The target is a sigma-70 family RNA polymerase sigma factor from Sutterella.

Target sequence: MKRVWEDVKKKAADEPLIRIVDDEDEVRESLGFMLECEGFRTASYASGAEFLRDFDSGRPGVVLLDVRMPELSGPELQQRLNAMHSKVPVVFITSYSDIQAAIDTLKAGAADFLLKPVDPEKLITLVRILTERSTLAAEGAEVPSSLASAVASLTDRPRRVLELMMQGLDNAAIAEHLGLSVRTVEVHRAAVYKALGVHSVRQFQKLMPDLGKILGEAGPTS

Starting minibinder sequence: LNRPLNKEQRKRLSLFKTFLTVIGVPESEAEEYLDGLDGYIDDPGDLRDYMREVYPDHQRRRR

This is the structural model for those sequences.
């Protein structure tokens, strides 16, 4: 189980990922190479099943998806992504014979489709736009689930101390507010740090924006 | 590429031709890049190094 701090560092350091799902090896490898030359990080999958085993919906980017694949079609894969509530944009790459299926995926929530042979400039432009949108959505919408679980694990006293820490109170002010000794506040502060997996004020400060979202969503209680 | 190719070299040639198509190299320009391939076709790492030279060269020509 990852520590909460490691999850936040990974989130902040993660590059957007362009996932390429296509059963044609040469096309998949060529698209990946071209996109890497344009500065994108890529991952390639020969099948929808392989993709699903590796997919992290929390990592922003784009899914480039062939409509026709054996065993798990592009539309079926789109349906699986919708059930996961994935916000990662999907772009279908399709032949003319599969256009109707591609149109149906737009109605089901795909971001766009492109016909083979793909115009490289059009593909790169679309990927750049959708990657930026995906990154912004991830920054504005997601709090790591491990952080929410860590906050939920706090008992009442450490949780109240955390709330006052978020307001900027020092140990003496927290102690006065709660009717506790400063030493007791130090114990609860250490418990908060332990639960969050942080070892310094600086690491705690980096969590504050996400902590504010978690605590604000729960609302003030009693 | 006026020489016999083994199975792996033929696969690498096919990949390189697909790559030229994917990045938008017109057929009139493709022969020049294919002429240069002979020195790189024996090893997958060498092929990737050549592709890394070809892509920026093609992008420069389009401008």
């Amino acid at each position: 189980m990852k520590r909460v701090w490691e999850d936040v560092k990974k989130k902040a350091a993660d590059e957007p990922l362009i996932r390429i799902v296509d059963d044609e090896d040469e096309v998949r490898e060529s698209l990946g190479f071209m996109l890497e030359c344009e500065g994108f990080r890529t991952a390639s999958y020969a099948s929808g099943a392989e993709f699903l085993r590796d997919f992290d919906s929390g990592r922003p980017g784009v899914v480039l998806l062939d409509v026709r694949m054996p065993e798990l079609s592009g539309p079926e894969l789109q349906q699986r992504l919708n059930a996961m509530h994935s916000k990662v944009p999907v772009v279908f790459i399709t032949s003319y014979s599969d256009i109707q299926a591609a149109i149906d995926t737009l109605k089901a929530g795909a971001a766009d489709f492109l016909l083979k042979p793909v115009d490289p400039e059009k593909l790169i432009t679309l990927v750049r736009i959708l990657t930026e949108r995906s990154t912004l959505a991830a920054e504005g919408a997601e709090v790591p689930s491990s952080l929410a679980s860590a906050v939920a694990s706090l008992t009442d006293r450490p949780r109240r101390v955390l709330e006052l820490m978020m307001q900027g109170l020092d140990n003496a002010a927290i102690a006065e507010h709660l009717g506790l000794s400063v030493r007791t506040v130090e114990v609860h502060r250490a418990a908060v740090y332990k639960a969050l997996g942080v070892h310094s004020v600086r690491q705690f400060q980096k969590l504050m924006p996400d902590l504010g979202k978690i605590l604000g969503e729960a609302g003030p209680t009693s | 590429l006026n020489r016999p190719l083994n199975k792996e070299q033929r696969k690498r040639l096919s990949l390189f031709k697909t790559f030229l198509t994917v990045i938008g190299v017109p057929e009139s320009e493709a022969e020049e890049y294919l002429d240069g391939l002979d020195g790189y076709i024996d090893d997958p790492g060498d092929l990737r190094d050549y592709m890394r030279e070809v892509y920026p060269d093609h992008q420069r020509r389009r401008r």

All structures and outcomes described here are computed predictions, and none is a laboratory measurement.

Gln59Phe, in the binder's third helix, is predicted to impair binding relative to the starting design, which serves as the baseline. Gln59 only grazes the target's Glu38, and with phenylalanine the binder has no reliable placement on the target. A nonpolar ring is probably a poor neighbour for that carboxylate, which prefers water or a polar partner.

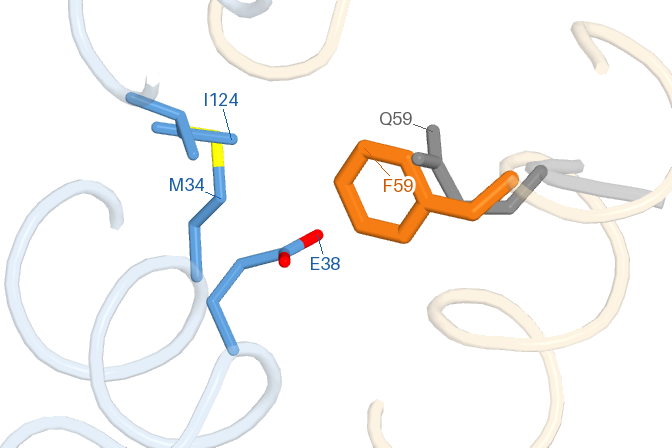
Gln59Phe is overlaid on the baseline pose, with the old side chain in gray, the new one in orange, and target Met34, Glu38 and Ile124 in blue. Only one of the repeated predictions is pictured each time, with dashes for its possible hydrogen bonds; the description keeps to bonds found in a majority of the models.

With Ile23Glu, in the binder's first helix, predicted affinity falls. Ile23 rests against the target's Met34, whereas the glutamate variant cannot be positioned with confidence. The likely cost is that a hydrophobic contact gives way to a charge, which methionine cannot compensate. Ile23 stays.

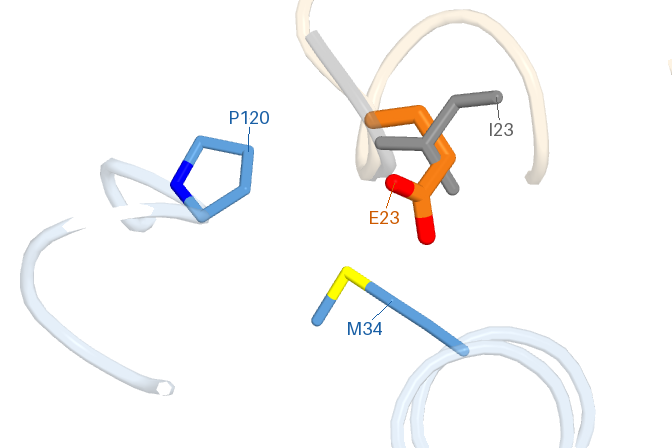
Ile23Glu is superimposed on the baseline pose beside target Met34 and Pro120.

Tyr55Thr, in the third helix, is expected to hurt. The binder's tyrosine lies against target Met34, Cys37 and Glu38 and also hydrogen bonds to Glu38. With threonine, the bound arrangement becomes uncertain. Although threonine has a hydroxyl too, it is probably too short to cover the same surface or reach the same partner.

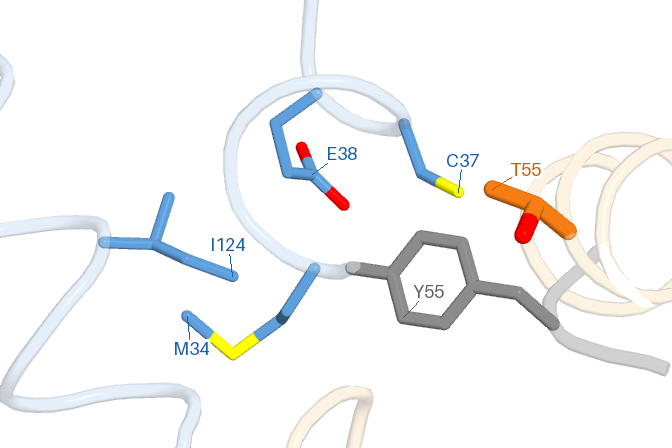
Tyr55Thr is shown with target Met34, Cys37, Glu38 and Ile124.

At the same position, Tyr55Trp underperforms in silico. No dependable complex emerges to show whether tryptophan can take over the contacts with target Met34, Cys37 and Glu38. Aromatic character alone seems insufficient, perhaps because the indole is wider than the tyrosine ring and points its hydrogen bond donor elsewhere.

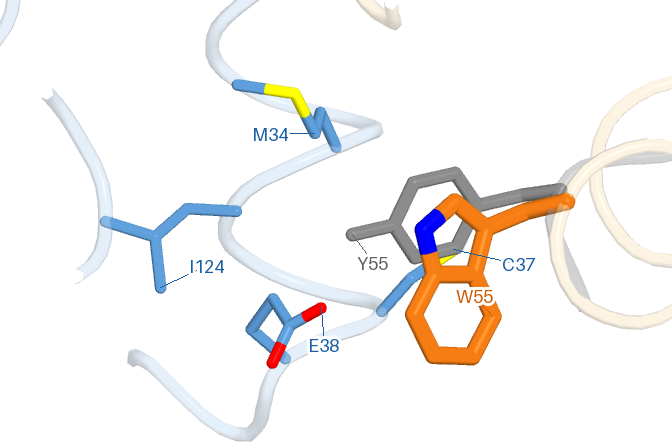
Tyr55Trp is laid over the baseline pose, with target Met34, Cys37, Glu38 and Ile124.

Phe19Asp, in the first helix, is predicted to be deleterious. In the baseline, Phe19 sits against target Ser30 and Phe33 and makes a backbone hydrogen bond with Ser30. The variant has no well-defined binding mode. Aspartate plausibly removes much of the packing surface while placing a charge where it would be hard to hydrate.

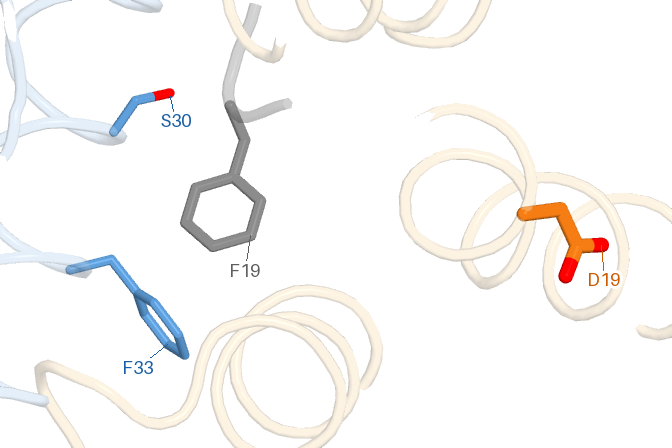
Phe19Asp is overlaid on the baseline pose next to target Ser30 and Phe33.

Predicted affinity falls with Tyr55Arg. Arginine could in principle pair with the target's Glu38, the tyrosine's hydrogen bond partner, but the variant yields no trustworthy pose. A flexible, charged chain may be a poor replacement for a ring lying across target Met34 and Cys37. The baseline keeps Tyr55.

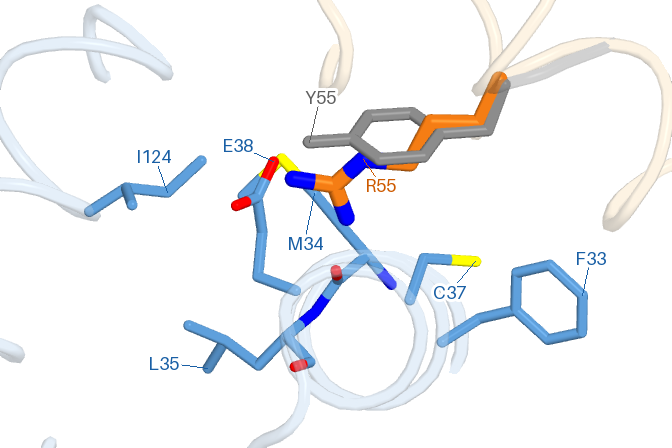
Tyr55Arg is superimposed on the baseline pose among target Phe33, Met34, Leu35, Cys37, Glu38 and Ile124.

Arg48Glu, a charge reversal in the third helix, is predicted to impair binding. Arg48 forms a salt bridge with target Glu29 and leans on target Phe33, while the variant's position on the target is unresolved. Replacing an attraction with repulsion between carboxylates is a reasonable explanation.

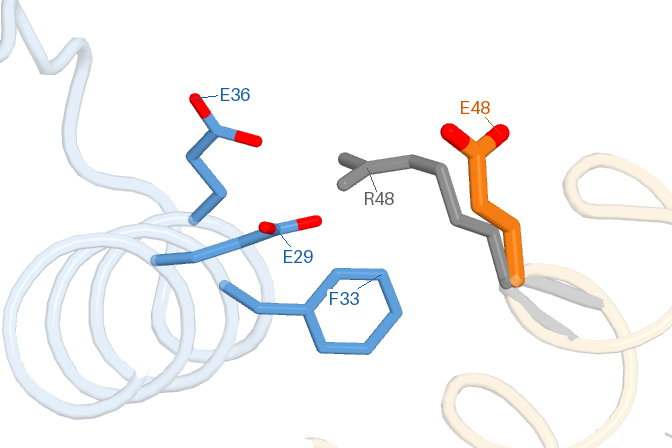
Arg48Glu is laid over the baseline pose near target Glu29, Phe33 and Glu36.

Met51Leu, one turn further along that helix, underperforms in silico. Met51 contacts the target's Phe33, and the leucine variant lacks a convincing bound structure. Both residues are hydrophobic and similar in size, so shape may matter: unbranched methionine can bend around an aromatic ring in ways that leucine cannot. The starting design remains the baseline.

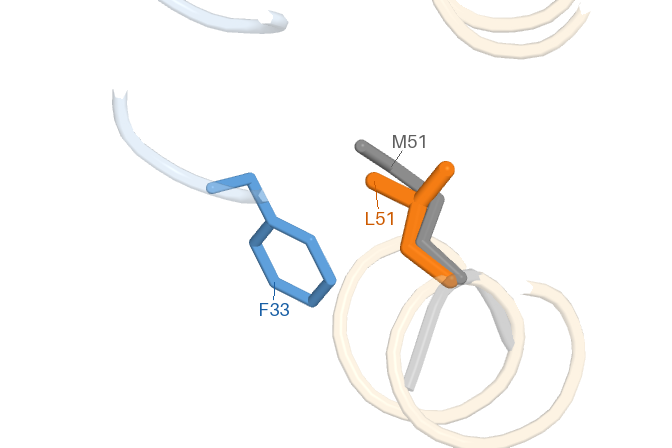
Met51Leu is overlaid on the baseline pose beside target Phe33.

Gln59Arg is predicted to improve binding. Where glutamine hardly reaches target Glu38, arginine forms salt bridges with both Glu38 and Glu121. Its length and positive charge appear to suit this acidic patch, a reading that also fits the result with phenylalanine. Elsewhere, the binder's Val22 loses its contact with target Met34, apparently an affordable loss. This variant becomes the baseline.

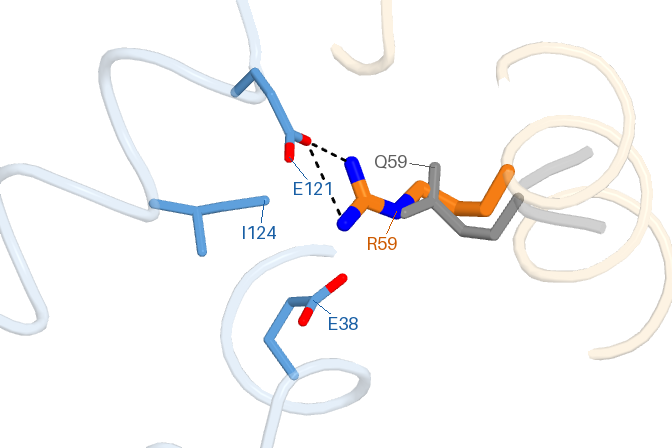
Gln59Arg is shown with target Glu38, Glu121 and Ile124.

With Leu47Phe, in the third helix, predicted affinity rises. Neither leucine nor phenylalanine makes a persistent contact with the target, so the interface contacts do not explain the gain. The larger side chain might alter packing within the binder, though that is conjecture. The baseline is now Leu47Phe/Gln59Arg.

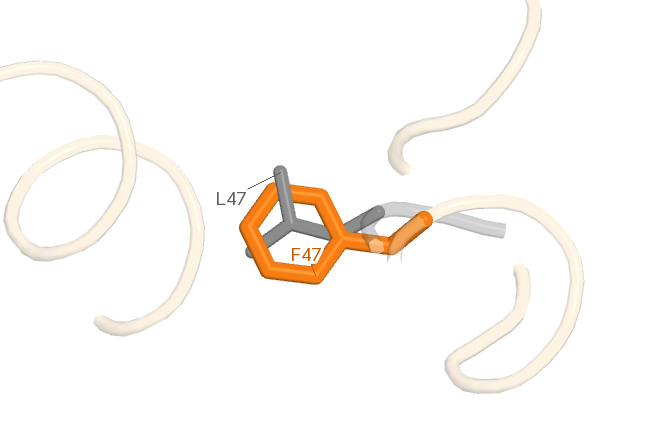
Leu47Phe is shown with no target residue near enough to draw.

Leu15Phe, in the first helix, is expected to hurt. In the current baseline, Leu15 touches target Glu26, and phenylalanine extends that contact to Glu29 and Ser30. However, the backbone hydrogen bond between binder Phe19 and target Ser30 disappears. The bulkier ring may nudge the helix out of place, so touching more of the target need not mean a better fit. Leu15 is retained.

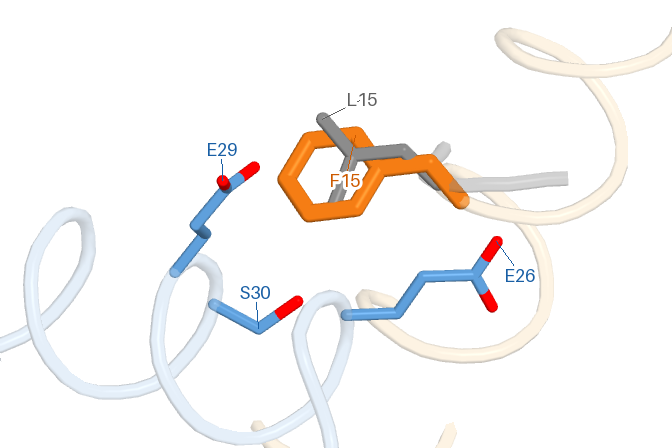
Leu15Phe appears alongside target Glu26, Glu29 and Ser30.

Phe47Pro is predicted to be strongly deleterious. Phe47 has no lasting target contact to lose, yet the proline variant cannot be placed reliably. Proline lacks the backbone amide hydrogen that a helix uses for its internal hydrogen bonds. It probably distorts the third helix, which presents binder residues Arg48, Met51 and Tyr55 to the target.

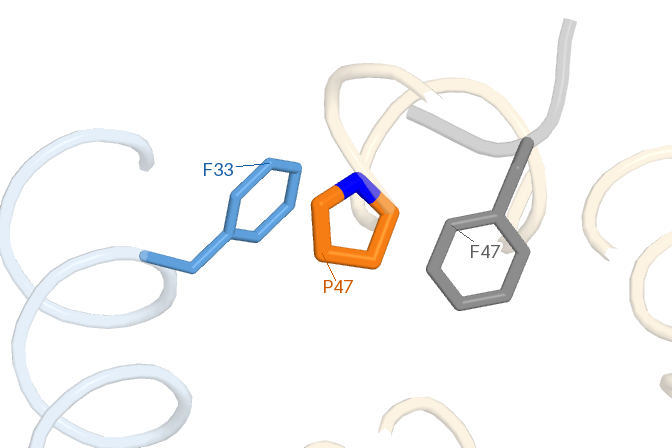
Phe47Pro is superimposed on the baseline pose, with target Phe33.

Predicted affinity falls sharply with Phe19Glu. The baseline's ring packs against target Ser30 and Phe33, but no clear binding mode emerges with glutamate. Its extra length over aspartate offers no rescue, which suggests that a carboxylate of either length is ill suited to a site occupied by an aromatic ring.

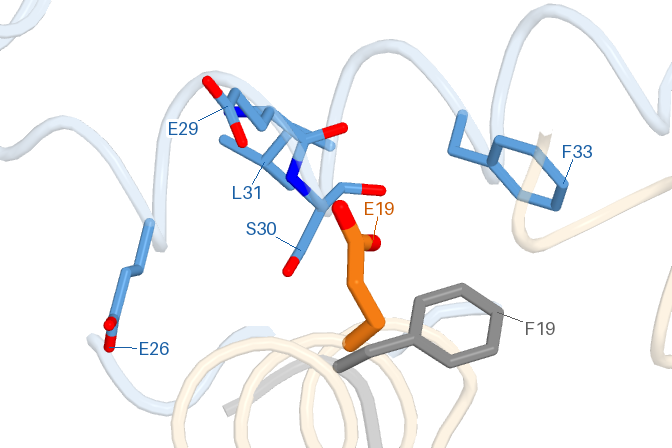
Phe19Glu is laid over the baseline pose among target Glu26, Glu29, Ser30, Leu31 and Phe33.

Phe19Gln underperforms by a wide margin in silico. The defined contacts with target Ser30 and Phe33 again give way to an uncertain pose. Because glutamine is neutral, negative charge cannot be the whole explanation at this position. The common thread with aspartate and glutamate is more likely the loss of a broad, nonpolar ring.

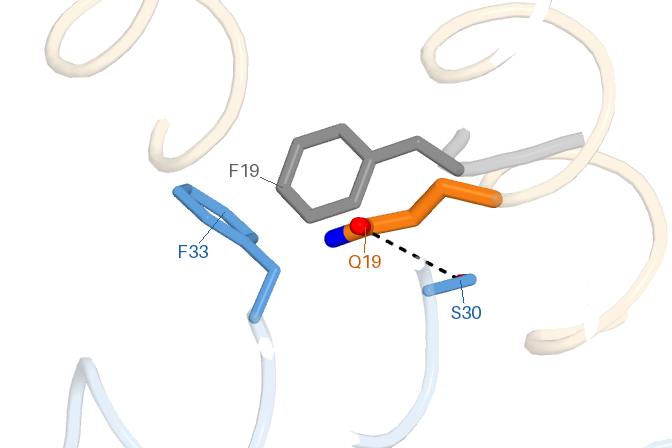
Phe19Gln is shown beside target Ser30 and Phe33.

Tyr55Ile is predicted to impair binding severely. Isoleucine is hydrophobic, but its side chain cannot hydrogen bond to target Glu38 and has less reach toward Met34 and Cys37, and the modelled complex is unreliable. Taken with threonine, tryptophan and arginine, this suggests that the site favors tyrosine's particular combination of a flat ring and a terminal hydroxyl. The baseline is still Leu47Phe/Gln59Arg.

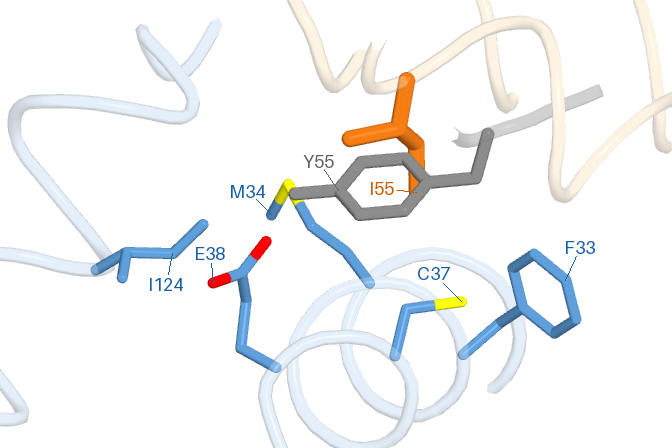
Tyr55Ile appears with target Phe33, Met34, Cys37, Glu38 and Ile124.

With Pro56Ile, in the third helix, predicted affinity rises substantially. Neither residue keeps a steady hold on the target, so direct contacts do not account for the change. One plausible reason is that removing proline lets the helix run more regularly between the binder's Tyr55 and Arg59, steadying both against target Glu38. The substitution is carried forward, making Leu47Phe/Pro56Ile/Gln59Arg the baseline.

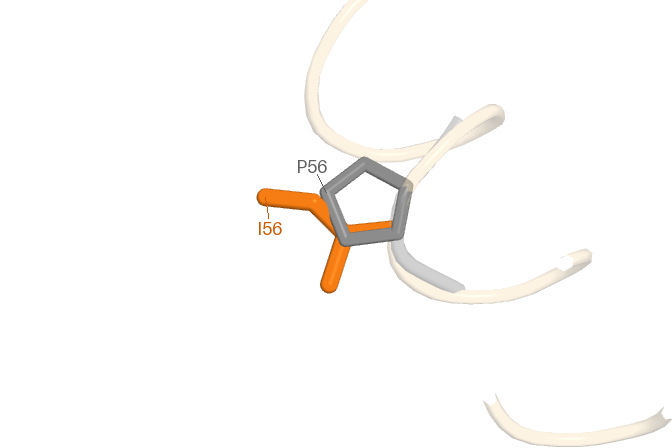
Pro56Ile is shown without target residues, since none lies close enough to draw.

Met51Tyr is expected to hurt considerably. Tyrosine still meets target Phe33, as methionine does, and binder Ile23 even gains a contact with target Pro120. These contacts leave the large loss unexplained. Together with the leucine result, it hints that this position needs methionine's slim, adaptable shape. Met51 stays.

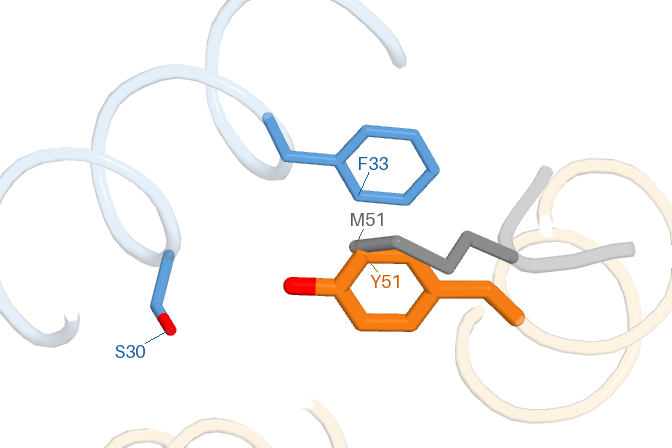
Met51Tyr is shown next to target Ser30 and Phe33.

Arg48Thr is predicted to be roughly neutral. In this baseline, Arg48 rests on target Phe33 without the salt bridge to Glu29 seen in the starting design, and threonine preserves the Phe33 contact. A positive charge therefore seems dispensable here. The earlier glutamate result may reflect the added negative charge more than the loss of arginine, although the backgrounds differ. The baseline keeps Arg48.

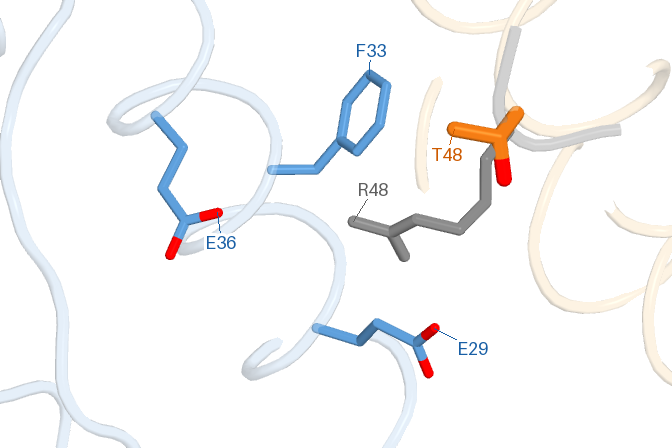
Arg48Thr appears with target Glu29, Phe33 and Glu36.

The best design overall is Leu47Phe/Pro56Ile/Gln59Arg, which far outperforms the starting design in silico and has a confidently predicted interface.

Final sequence: LNRPLNKEQRKRLSLFKTFLTVIGVPESEAEEYLDGLDGYIDDPGDFRDYMREVYIDHRRRRR

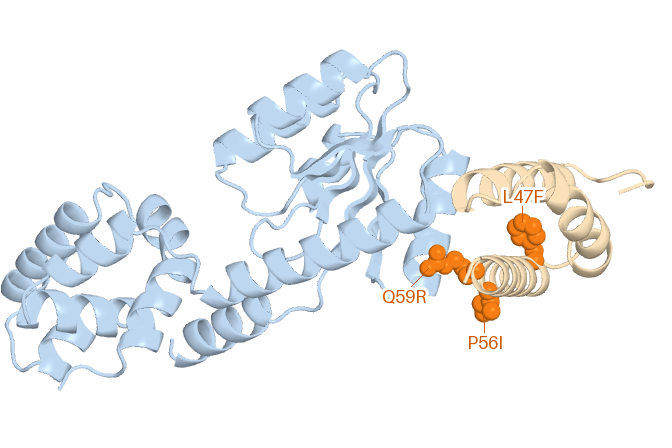
The whole final complex shows the target in pale blue and the binder in pale orange, with the side chains of Leu47Phe/Pro56Ile/Gln59Arg as orange spheres.

The predictions favor a binder that covers the target helix around Ser30, Phe33, Met34 and Cys37 with closely fitted, largely nonpolar side chains and meets the flanking glutamates with hydrogen bond donors or positive charge. On the binder's first helix, that means an aromatic Phe19 against target Ser30 and Phe33 and a hydrophobic Ile23 against Met34. Binder Leu15, against target Glu26 and Glu29, is preferred over phenylalanine. Binder Ser14 and Thr18 hydrogen bond to target Glu26, and binder Val22 contacts target Ser30 and Leu31, although no variant tests those positions.

On the binder's third helix, the predictions favor flexible Met51 against target Phe33, the ring and hydroxyl of Tyr55 against target Met34, Cys37 and Glu38, and a long, positive Arg59 bridging target Glu38 and Glu121. Binder Arg52, also untested, adds packing against target Phe33 and Cys37, while position 48 accepts arginine or threonine. Phe47 and Ile56 are favored without steady target contacts, possibly because they support the helix that carries these residues.

The predictions argue against acidic residues at binder positions 19, 23 and 48, glutamine at 19, phenylalanine at 59, and proline at 47 or 56. They also argue for caution with seemingly conservative substitutions at Met51 and Tyr55, where the exact shape of the side chain appears to matter as much as its chemical class.